Q: What is the target?

A: It is the UPF0102 protein GX138_04760 from a Bacillota bacterium. The site is a helical surface, partly hydrophobic and partly polar, with neighbouring loops. Every structure and every verdict on binding here is computed, not measured.

Q: The target sequence, possibly a single domain, is MKDRKSLGRYGENEAINYLENNDYIIRERNFLTPMGEIDIIAEKNNEIVFVEVKARSSFAYGEAYLSVGAKKKQKYRLMALFYIQNKFYQEPAYRFDIISILLDKRKERVVSLDHYKNAYV

The starting design, a 67-residue minibinder, is HVSKEKYKRIERILESLLKYLEERGHPGAKLAKEMLEYLIDNKDDEKSMKRLGYLVEFFRKKFKRLQ

Predicted structure:
Amino acid sequence: MKDRKSLGRYGENEAINYLENNDYIIRERNFLTPMGEIDIIAEKNNEIVFVEVKARSSFAYGEAYLSVGAKKKQKYRLMALFYIQNKFYQEPAYRFDIISILLDKRKERVVSLDHYKNAYV
Amino acid sequence: HVSKEKYKRIERILESLLKYLEERGHPGAKLAKEMLEYLIDNKDDEKSMKRLGYLVEFFRKKFKRLQ
């Protein structure tokens, strides 16, 4: 991978493969809202799952565990509600997940993938 | 370049539109108000102005029939 845009796109593709292999249905990719972009919107067991993908190609492992404050959590809540109000009459059950992926640039493969369910990013 | 006065004018227009929509019970007015308040409270100079402009255009399209 040559740059961060290519790394992010590869990471998103791998996250989608992971989700589909674990019985998630992919509803949207790169869904645009006035507040920003939602990487993946998936569904499993009648629950809408909003997923942020964090792709890395180095051992900057600490950055993958950095928590985000209430400000970023509110941003994601507003983005999720924007999607929900446009797609559903009644608010469904929903949650936020993070998929953190460490990639090997030379071989274009996943070194590790961690799925954090009910993350408050 | 973006002036502080122009930014404040845009905020006032949006707040007036949101108040108008809330008084009439328009669907989505509450969410739009929360989104505007977030952008005002969490602005940086250029990104905040771009997002406010996008939100203004979003509302104009939604409420075109109020003319």
């Amino acid at each position: 991978m040559k740059d961060r845009k290519s790394l992010g796109r590869y990471g998103e593709n791998e996250a989608i493969n992971y989700l589909e292999n674990n019985d998630y249905i992919i509803r949207e990719r790169n869904f645009l809202t006035p507040m920003g972009e939602i990487d993946i919107i998936a569904e499993k067991n009648n629950e809408i799952v909003f997923v942020e993908v964090k792709a890395r190609s180095s051992f900057a492992y600490g950055e993958a565990y950095l928590s985000v404050g209430a400000k970023k959590k509110q941003k994601y809540r507003l983005m999720a509600l924007f999607y929900i109000q446009n797609k559903f009459y009644q608010e469904p059950a929903y949650r936020f997940d993070i998929i953190s992926i460490l990639l090997d640039k030379r071989k274009e493969r996943v070194v590790s993938l961690d799925h954090y369910k009910n993350a408050y990013v | 370049h973006v002036s502080k006065e122009k930014y404040k004018r845009i905020e006032r227009i949006l707040e007036s539109l949101l108040k108008y929509l809330e008084e009439r019970g328009h669907p989505g007015a509450k969410l739009a108000k929360e989104m505007l308040e977030y952008l005002i409270d969490n602005k940086d100079d250029e990104k905040s102005m771009k997002r406010l402009g996008y939100l203004v255009e979003f509302f104009r399209k939604k409420f075109k029939r109020l003319q």

Edits are to the binder, and each step is compared with the running best, initially this design. Suppose the first is Tyr38→Met. What happens to binding?

A: Predicted binding decreases. The edit replaces an aromatic ring in the binder's second helix with a flexible chain. Neither version has a reliable placement on the target, so no contacts explain the drop.

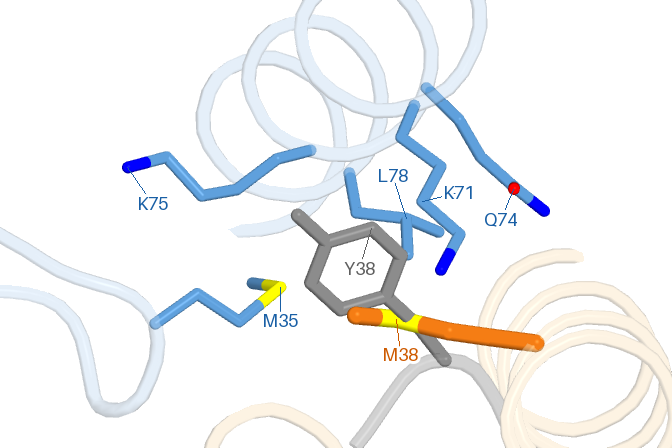
Tyr38→Met near target Met35, Gln74, Lys75 and Leu78, with the old side chain gray, the new one orange and target residues blue. In every panel, a dashed line is a polar contact in that particular model; the discussion ignores those that don't recur across predictions.

Q: Does Arg51→Phe impair binding?

A: Yes, in the prediction it does. The third helix trades a positive charge for a hydrophobic ring, but the placement stays uncertain and offers no explanation.

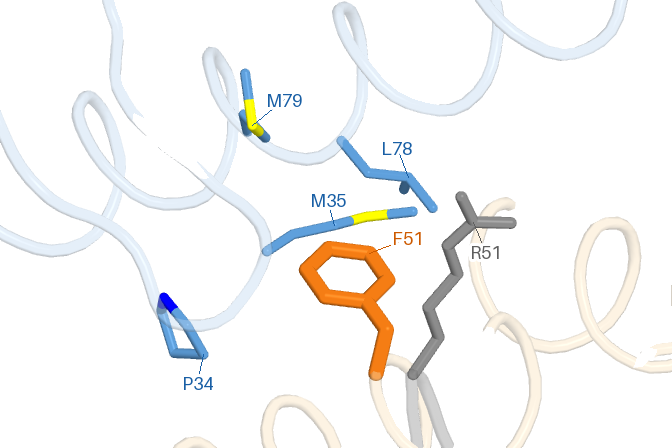
Arg51→Phe near target Pro34, Met35 and Leu78, with the old binder overlaid on the new pose.

Q: Could Tyr38→Glu cost the binder some grip?

A: Yes, the modelled grip loosens. An acid in place of the ring again yields no dependable complex, and the starting design remains the running best.

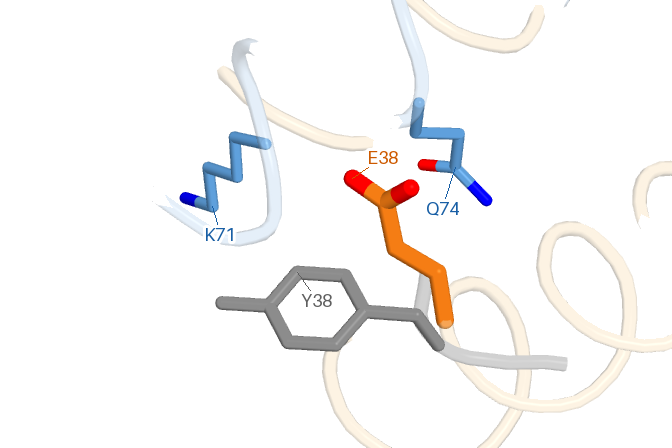
Tyr38→Glu near target Lys71 and Gln74, with the old binder overlaid on the new pose.

Q: What happens with Tyr38→Phe + Tyr54→Arg?

A: Predicted binding increases, and both edits carry forward. The binder now has a credible pose. Phe38 lies against target Met35, Gln74, Lys75 and Leu78, whose hydrocarbon portions suit a ring, while Arg54, in the third helix, grazes target Pro34. Since the edits arrive together, neither can take sole credit.

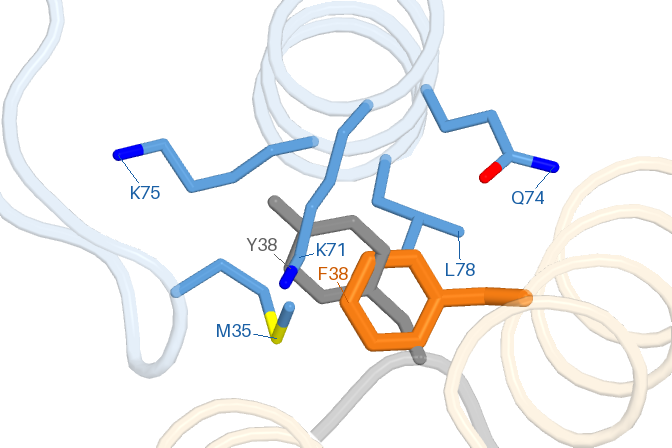
Tyr38→Phe among target Met35, Lys71, Gln74, Lys75 and Leu78.

Q: Does Glu34→Arg + Phe38→Ile + Arg54→His impair binding?

A: Yes, the predicted loss is large, and no reliable pose survives. Glu34, in the second helix, had formed a salt bridge with target Arg77 and rested on Leu78 and Leu81. Arginine there may be repelled, isoleucine may fit the Phe38 site poorly, and the light contact from Arg54 changes too. These effects cannot be separated.

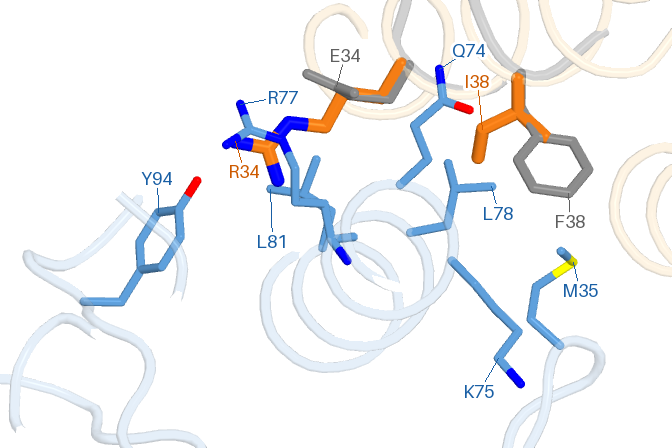
Glu34→Arg + Phe38→Ile, overlaid on the earlier pose, near target Met35, Arg77, Leu78 and Leu81.

Q: Could Leu31→Tyr + Glu37→Gln + Phe38→Tyr cost some grip?

A: No, the predicted grip stays about the same, and the running best is unchanged. All three lie in the second helix. Tyr31 keeps leucine's contact with target Leu81 and adds hydrogen bonds to Gln85 and Glu91. Position 37 still just brushes target Gln74, and Tyr38 touches the same residues as Phe38, so either ring seems to fit. Possibly offsetting the gains, binder Asp45 loses its salt bridge to target Lys71, and binder Lys62 its hydrogen bond to target Asn86.

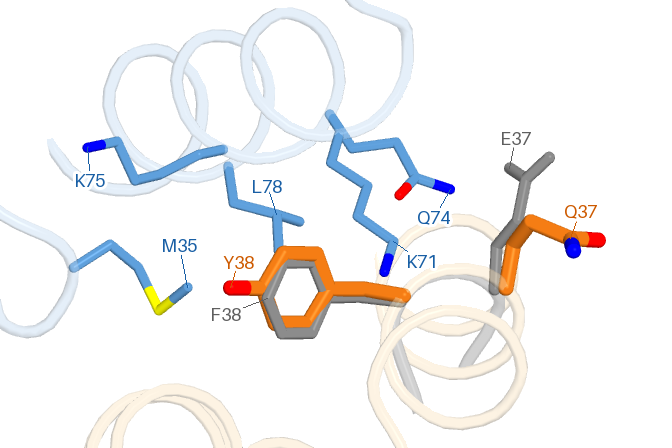
Phe38→Tyr + Glu37→Gln near target Met35, Gln74, Lys75 and Leu78.

Q: What does Leu55→Ile do to binding?

A: Predicted binding falls sharply, and the pose becomes unreliable. From the third helix, Leu55 had nestled among target Pro34, Met35, Leu78 and Phe82. Isoleucine is equally large and similarly hydrophobic but branches nearer the backbone, which suggests that this patch demands a particular shape.

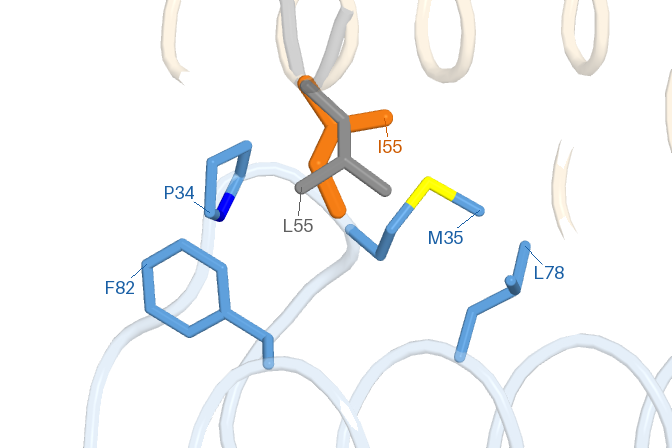
Leu55→Ile among target Pro34, Met35, Leu78 and Phe82.

Q: Does Asn42→Thr impair binding?

A: Yes, binding is predicted to weaken. Asn42, late in the second helix, hydrogen-bonds to target Gln74, whereas threonine finds no lasting partner, perhaps for lack of reach. The binder shifts, gaining some packing elsewhere but losing contacts that include its Lys30 salt bridge to target Glu91 and its Asp41 hydrogen bond to target Gln74.

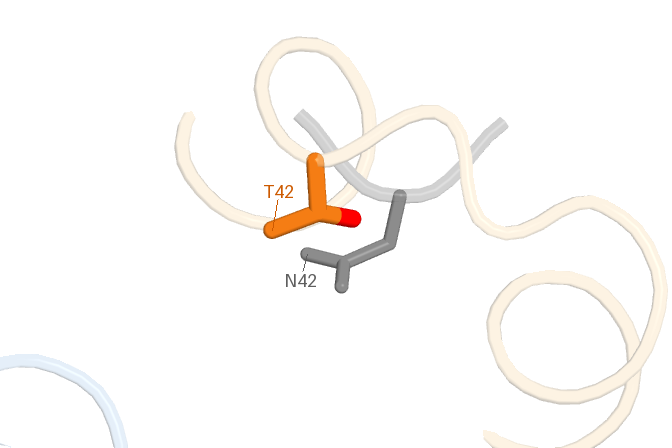
Asn42→Thr, with the old binder overlaid on the new pose and no target residue close enough to draw.

Q: Could Arg12→Lys + Arg51→Gln + Phe58→Tyr cost some grip?

A: No, the modelled grip tightens, making this the running best. Position 12, in the first helix, has no stable target contact either way. Arg51 had touched target Met35 but sat near the like charge of Lys75. Neutral Gln51 hydrogen-bonds to that lysine and to the Met35 backbone, plausibly turning repulsion into attraction. Tyr58, in the third helix, keeps the contact with target Phe82 and adds Pro34. No edit is isolated, and the gain comes despite binder Leu55 losing target Leu78 and binder Lys62 losing target Asn86.

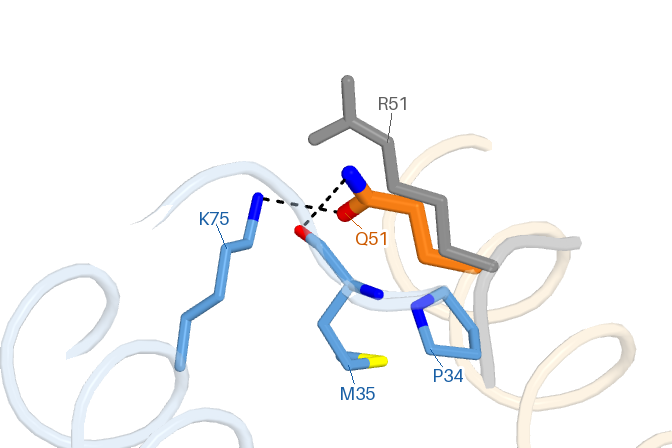
Arg51→Gln beside target Pro34, Met35 and Lys75.

Q: What follows from Met35→Glu + Asp41→Gln + Asn42→Met?

A: Predicted binding drops steeply, leaving no trustworthy pose. The binder's own Met35 had only skimmed target Leu78, but Asp41 and Asn42 both hydrogen-bonded to target Gln74. Changing both partners while placing a charge near that leucine could account for the loss.

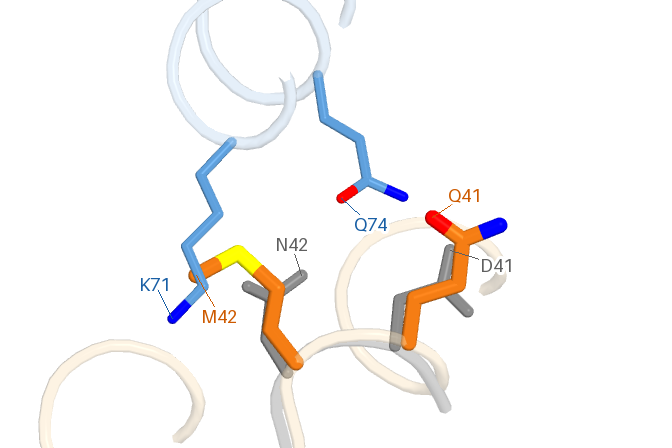
Asn42→Met + Asp41→Gln, overlaid on the earlier pose, near target Lys71 and Gln74.

Q: Does Phe38→Asp + Asn42→Gln + Asp45→Ser impair binding?

A: Yes, severely in the prediction, and again the placement is uncertain. A small acid replaces the ring that covered target Met35 and Leu78, the amide paired with target Gln74 grows longer, and loop position 45 loses the charge that paired with target Lys71. Any of these could contribute.

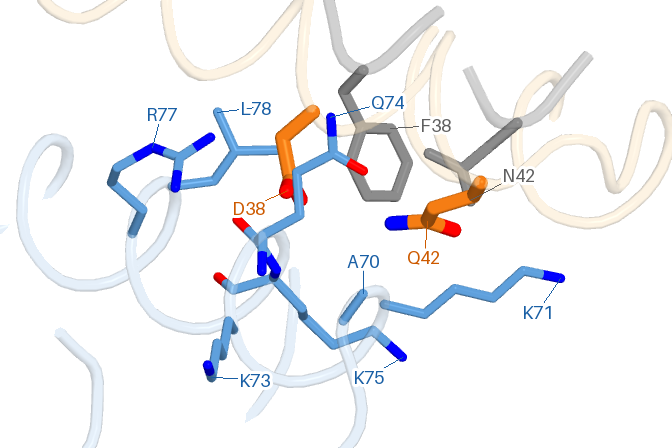
Phe38→Asp + Asn42→Gln, overlaid on the earlier pose, near target Lys71, Gln74, Lys75 and Leu78.

Q: Could Asp45→Glu cost some grip?

A: Yes, the computed grip loosens. The charge is the same, yet the salt bridge to target Lys71 disappears, suggesting that length matters. The binder moves, bringing its Met35 onto target Pro34, Met35 and Leu78 but losing links to target Gln74, Leu81 and Glu91.

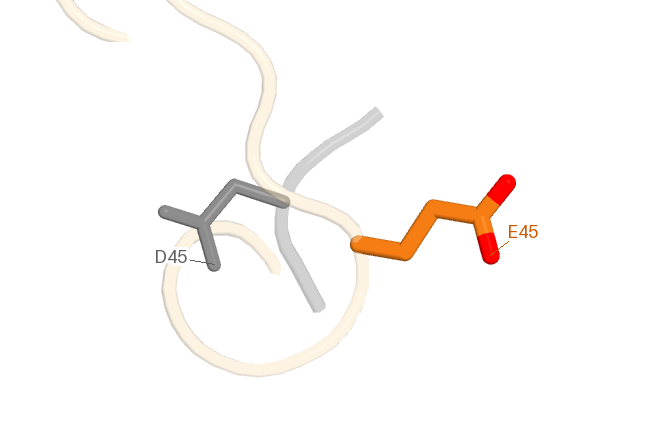
Asp45→Glu, with the old binder overlaid on the new pose and no target residue near enough to show.

Q: And what happens with Glu34→Leu?

A: Predicted binding increases, and Leu34 joins the running best. Glutamate had touched target Arg77 and Leu81 and formed a salt bridge with the arginine; leucine simply rests against Arg77. The contacts alone don't explain the gain. Leucine may be cheaper to bury beside this hydrophobic patch, or may stabilize the helix.

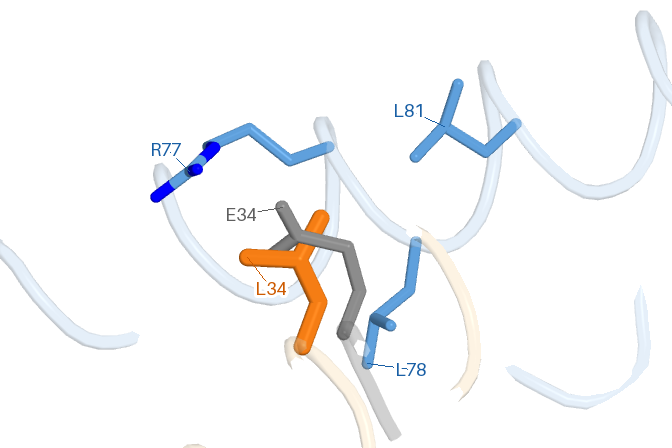
Glu34→Leu near target Arg77, Leu78 and Leu81.

Q: Does Lys6→Arg + Glu11→Ile impair binding?

A: Yes, predicted binding is much weaker. Both positions lie in the first helix and make no consistent target contact before or after, so the cause is unclear and presumably indirect. The pose shifts toward contacts with target Phe82 and Gln85, while binder Lys30 lets go of target Leu81 and Glu91, and binder Asp41 of target Gln74.

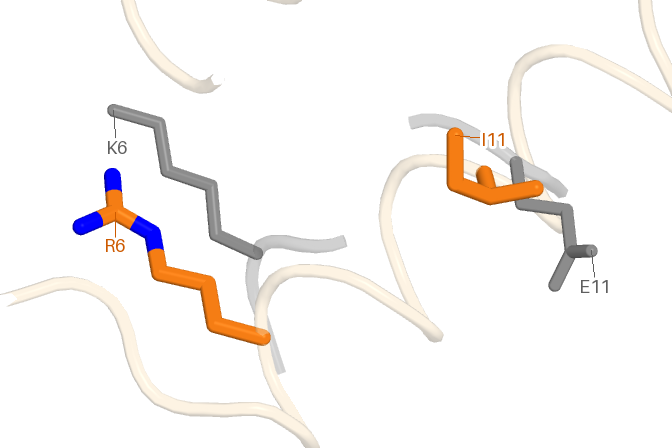
Lys6→Arg + Glu11→Ile, with the old binder overlaid on the new pose and no target residue close enough to appear.

Q: Could Phe38→Leu cost some grip?

A: Yes, the modelled grip loosens greatly, and the binder has no dependable placement. Phe38 had spanned target Met35, Gln74, Lys75 and Leu78. This lone edit preserves hydrophobic character, so the ring's breadth and flatness probably matter.

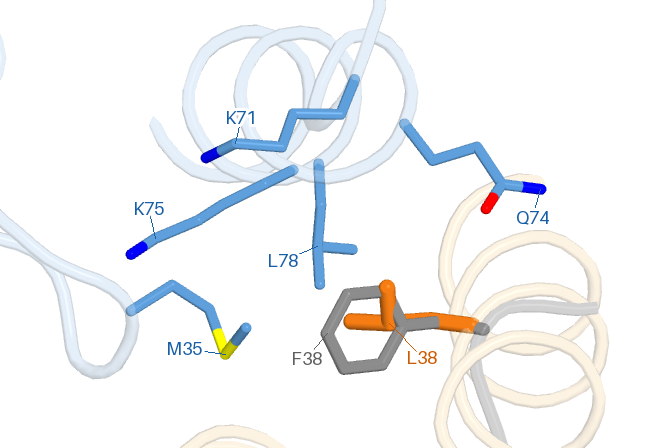
Phe38→Leu among target Met35, Gln74, Lys75 and Leu78.

Q: What does Lys30→Arg + Leu31→Phe + Tyr58→Ile do?

A: Predicted binding increases, and all three carry forward. Leu31 had touched only target Leu81, whereas Phe31 spreads across Leu78, Leu81, Phe82 and Gln85. Arg30 keeps the salt bridge to target Glu91, though not lysine's contacts with Leu81 and Tyr94. Ile58 sits on target Pro34 and Phe82, giving up tyrosine's hydrogen bond to Asn86. Binder Gln51 also loses its bond to the target Met35 backbone, and binder Phe59 leaves target Phe82. Wider hydrophobic coverage may outweigh these losses, but no edit is tested alone.

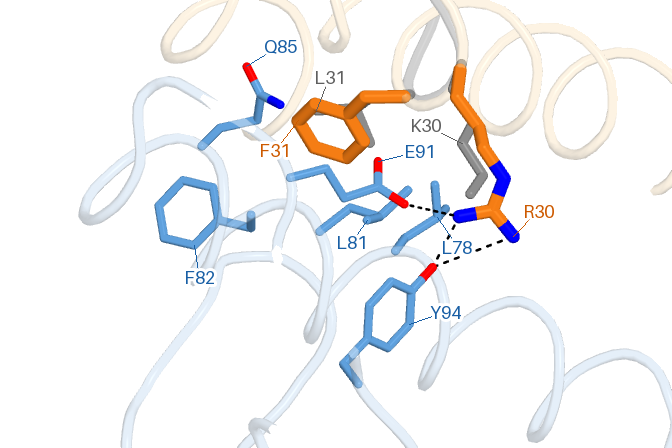
Leu31→Phe + Lys30→Arg near target Leu78, Leu81, Phe82, Gln85 and Glu91.

Q: Does Leu34→Glu + Ser48→Thr + Ile58→Tyr impair binding?

A: Yes, the expected loss is large. Glu34 keeps the contact Leu34 now makes with target Leu81 and restores the salt bridge to Arg77. Tyr58 regains its hydrogen bond to target Asn86 but leaves Pro34. Thr48, in the third helix, loses serine's faint contacts with target Lys71 and Lys75. The result agrees with the earlier preference for Leu34, without proving it responsible.

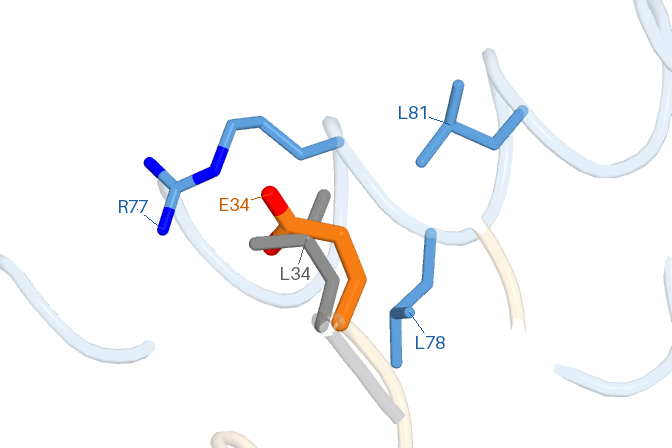
Leu34→Glu near target Arg77, Leu78 and Leu81.

Q: Could Leu14→Ile + Glu57→Lys + Ile58→Tyr cost some grip?

A: Yes, the predicted grip loosens. Positions 14 and 57, in the first and third helices, have no persistent target contacts either way. Tyr58 again trades target Pro34 for Asn86, and binder Gln51 and Phe59 recover their lost contacts. Isoleucine may suit this version better, though the other edits could act indirectly, and Tyr58 was part of an earlier gain.

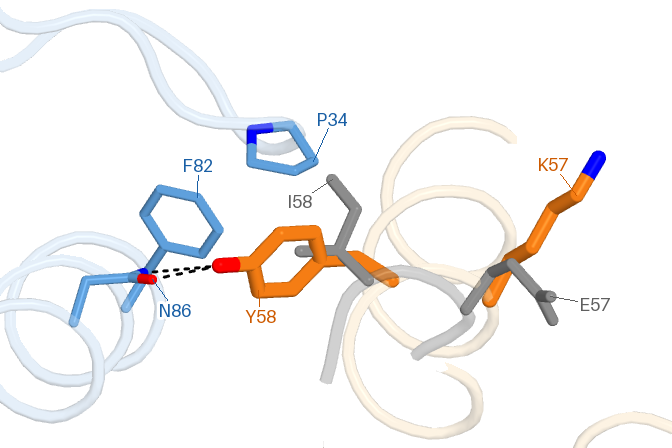
Ile58→Tyr + Glu57→Lys near target Pro34, Phe82 and Asn86.

Q: Which design is best overall?

A: The one combining Arg12→Lys + Lys30→Arg + Leu31→Phe + Glu34→Leu + Tyr38→Phe + Arg51→Gln + Tyr54→Arg + Phe58→Ile. It is predicted to bind far better than the start, with a confidently modelled interface.

Its sequence is HVSKEKYKRIEKILESLLKYLEERGHPGARFAKLMLEFLIDNKDDEKSMKQLGRLVEIFRKKFKRLQ

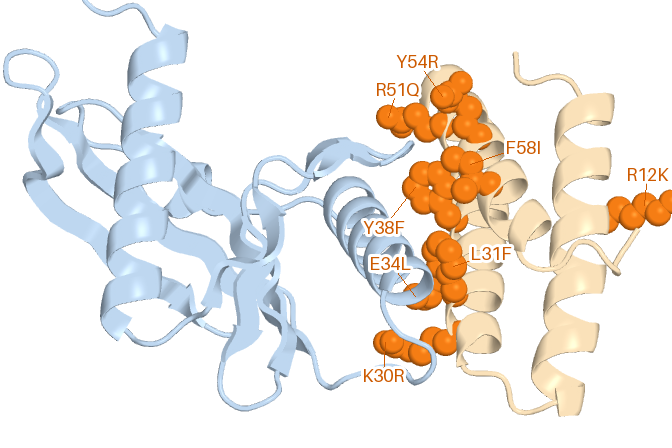
The final complex, with the target pale blue, the binder pale orange and side chains that differ from the start as orange spheres.

Q: So what does this target want from a binder?

A: The predictions favor two helices covering the hydrophobic patch of target Pro34, Met35, Leu78, Leu81 and Phe82. Single edits support an aromatic ring at binder position 38, leucine at 55, and leucine over glutamate at 34. Phe31 and Ile58 extend the coverage, though their support comes from combined edits.

Around that patch, the predictions favor polar side chains of matching length. Binder Asp41 and Asn42 meet target Gln74, Asp45 pairs with target Lys71, neutral Gln51 bonds to target Lys75, and a positive residue at 30 meets target Glu91.

They disfavor non-aromatic residues at 38, isoleucine at 55, threonine at 42 and glutamate at 45. Similar-looking swaps and edits away from the interface can still be costly in these models, and an extra salt bridge or hydrogen bond does not guarantee better predicted binding.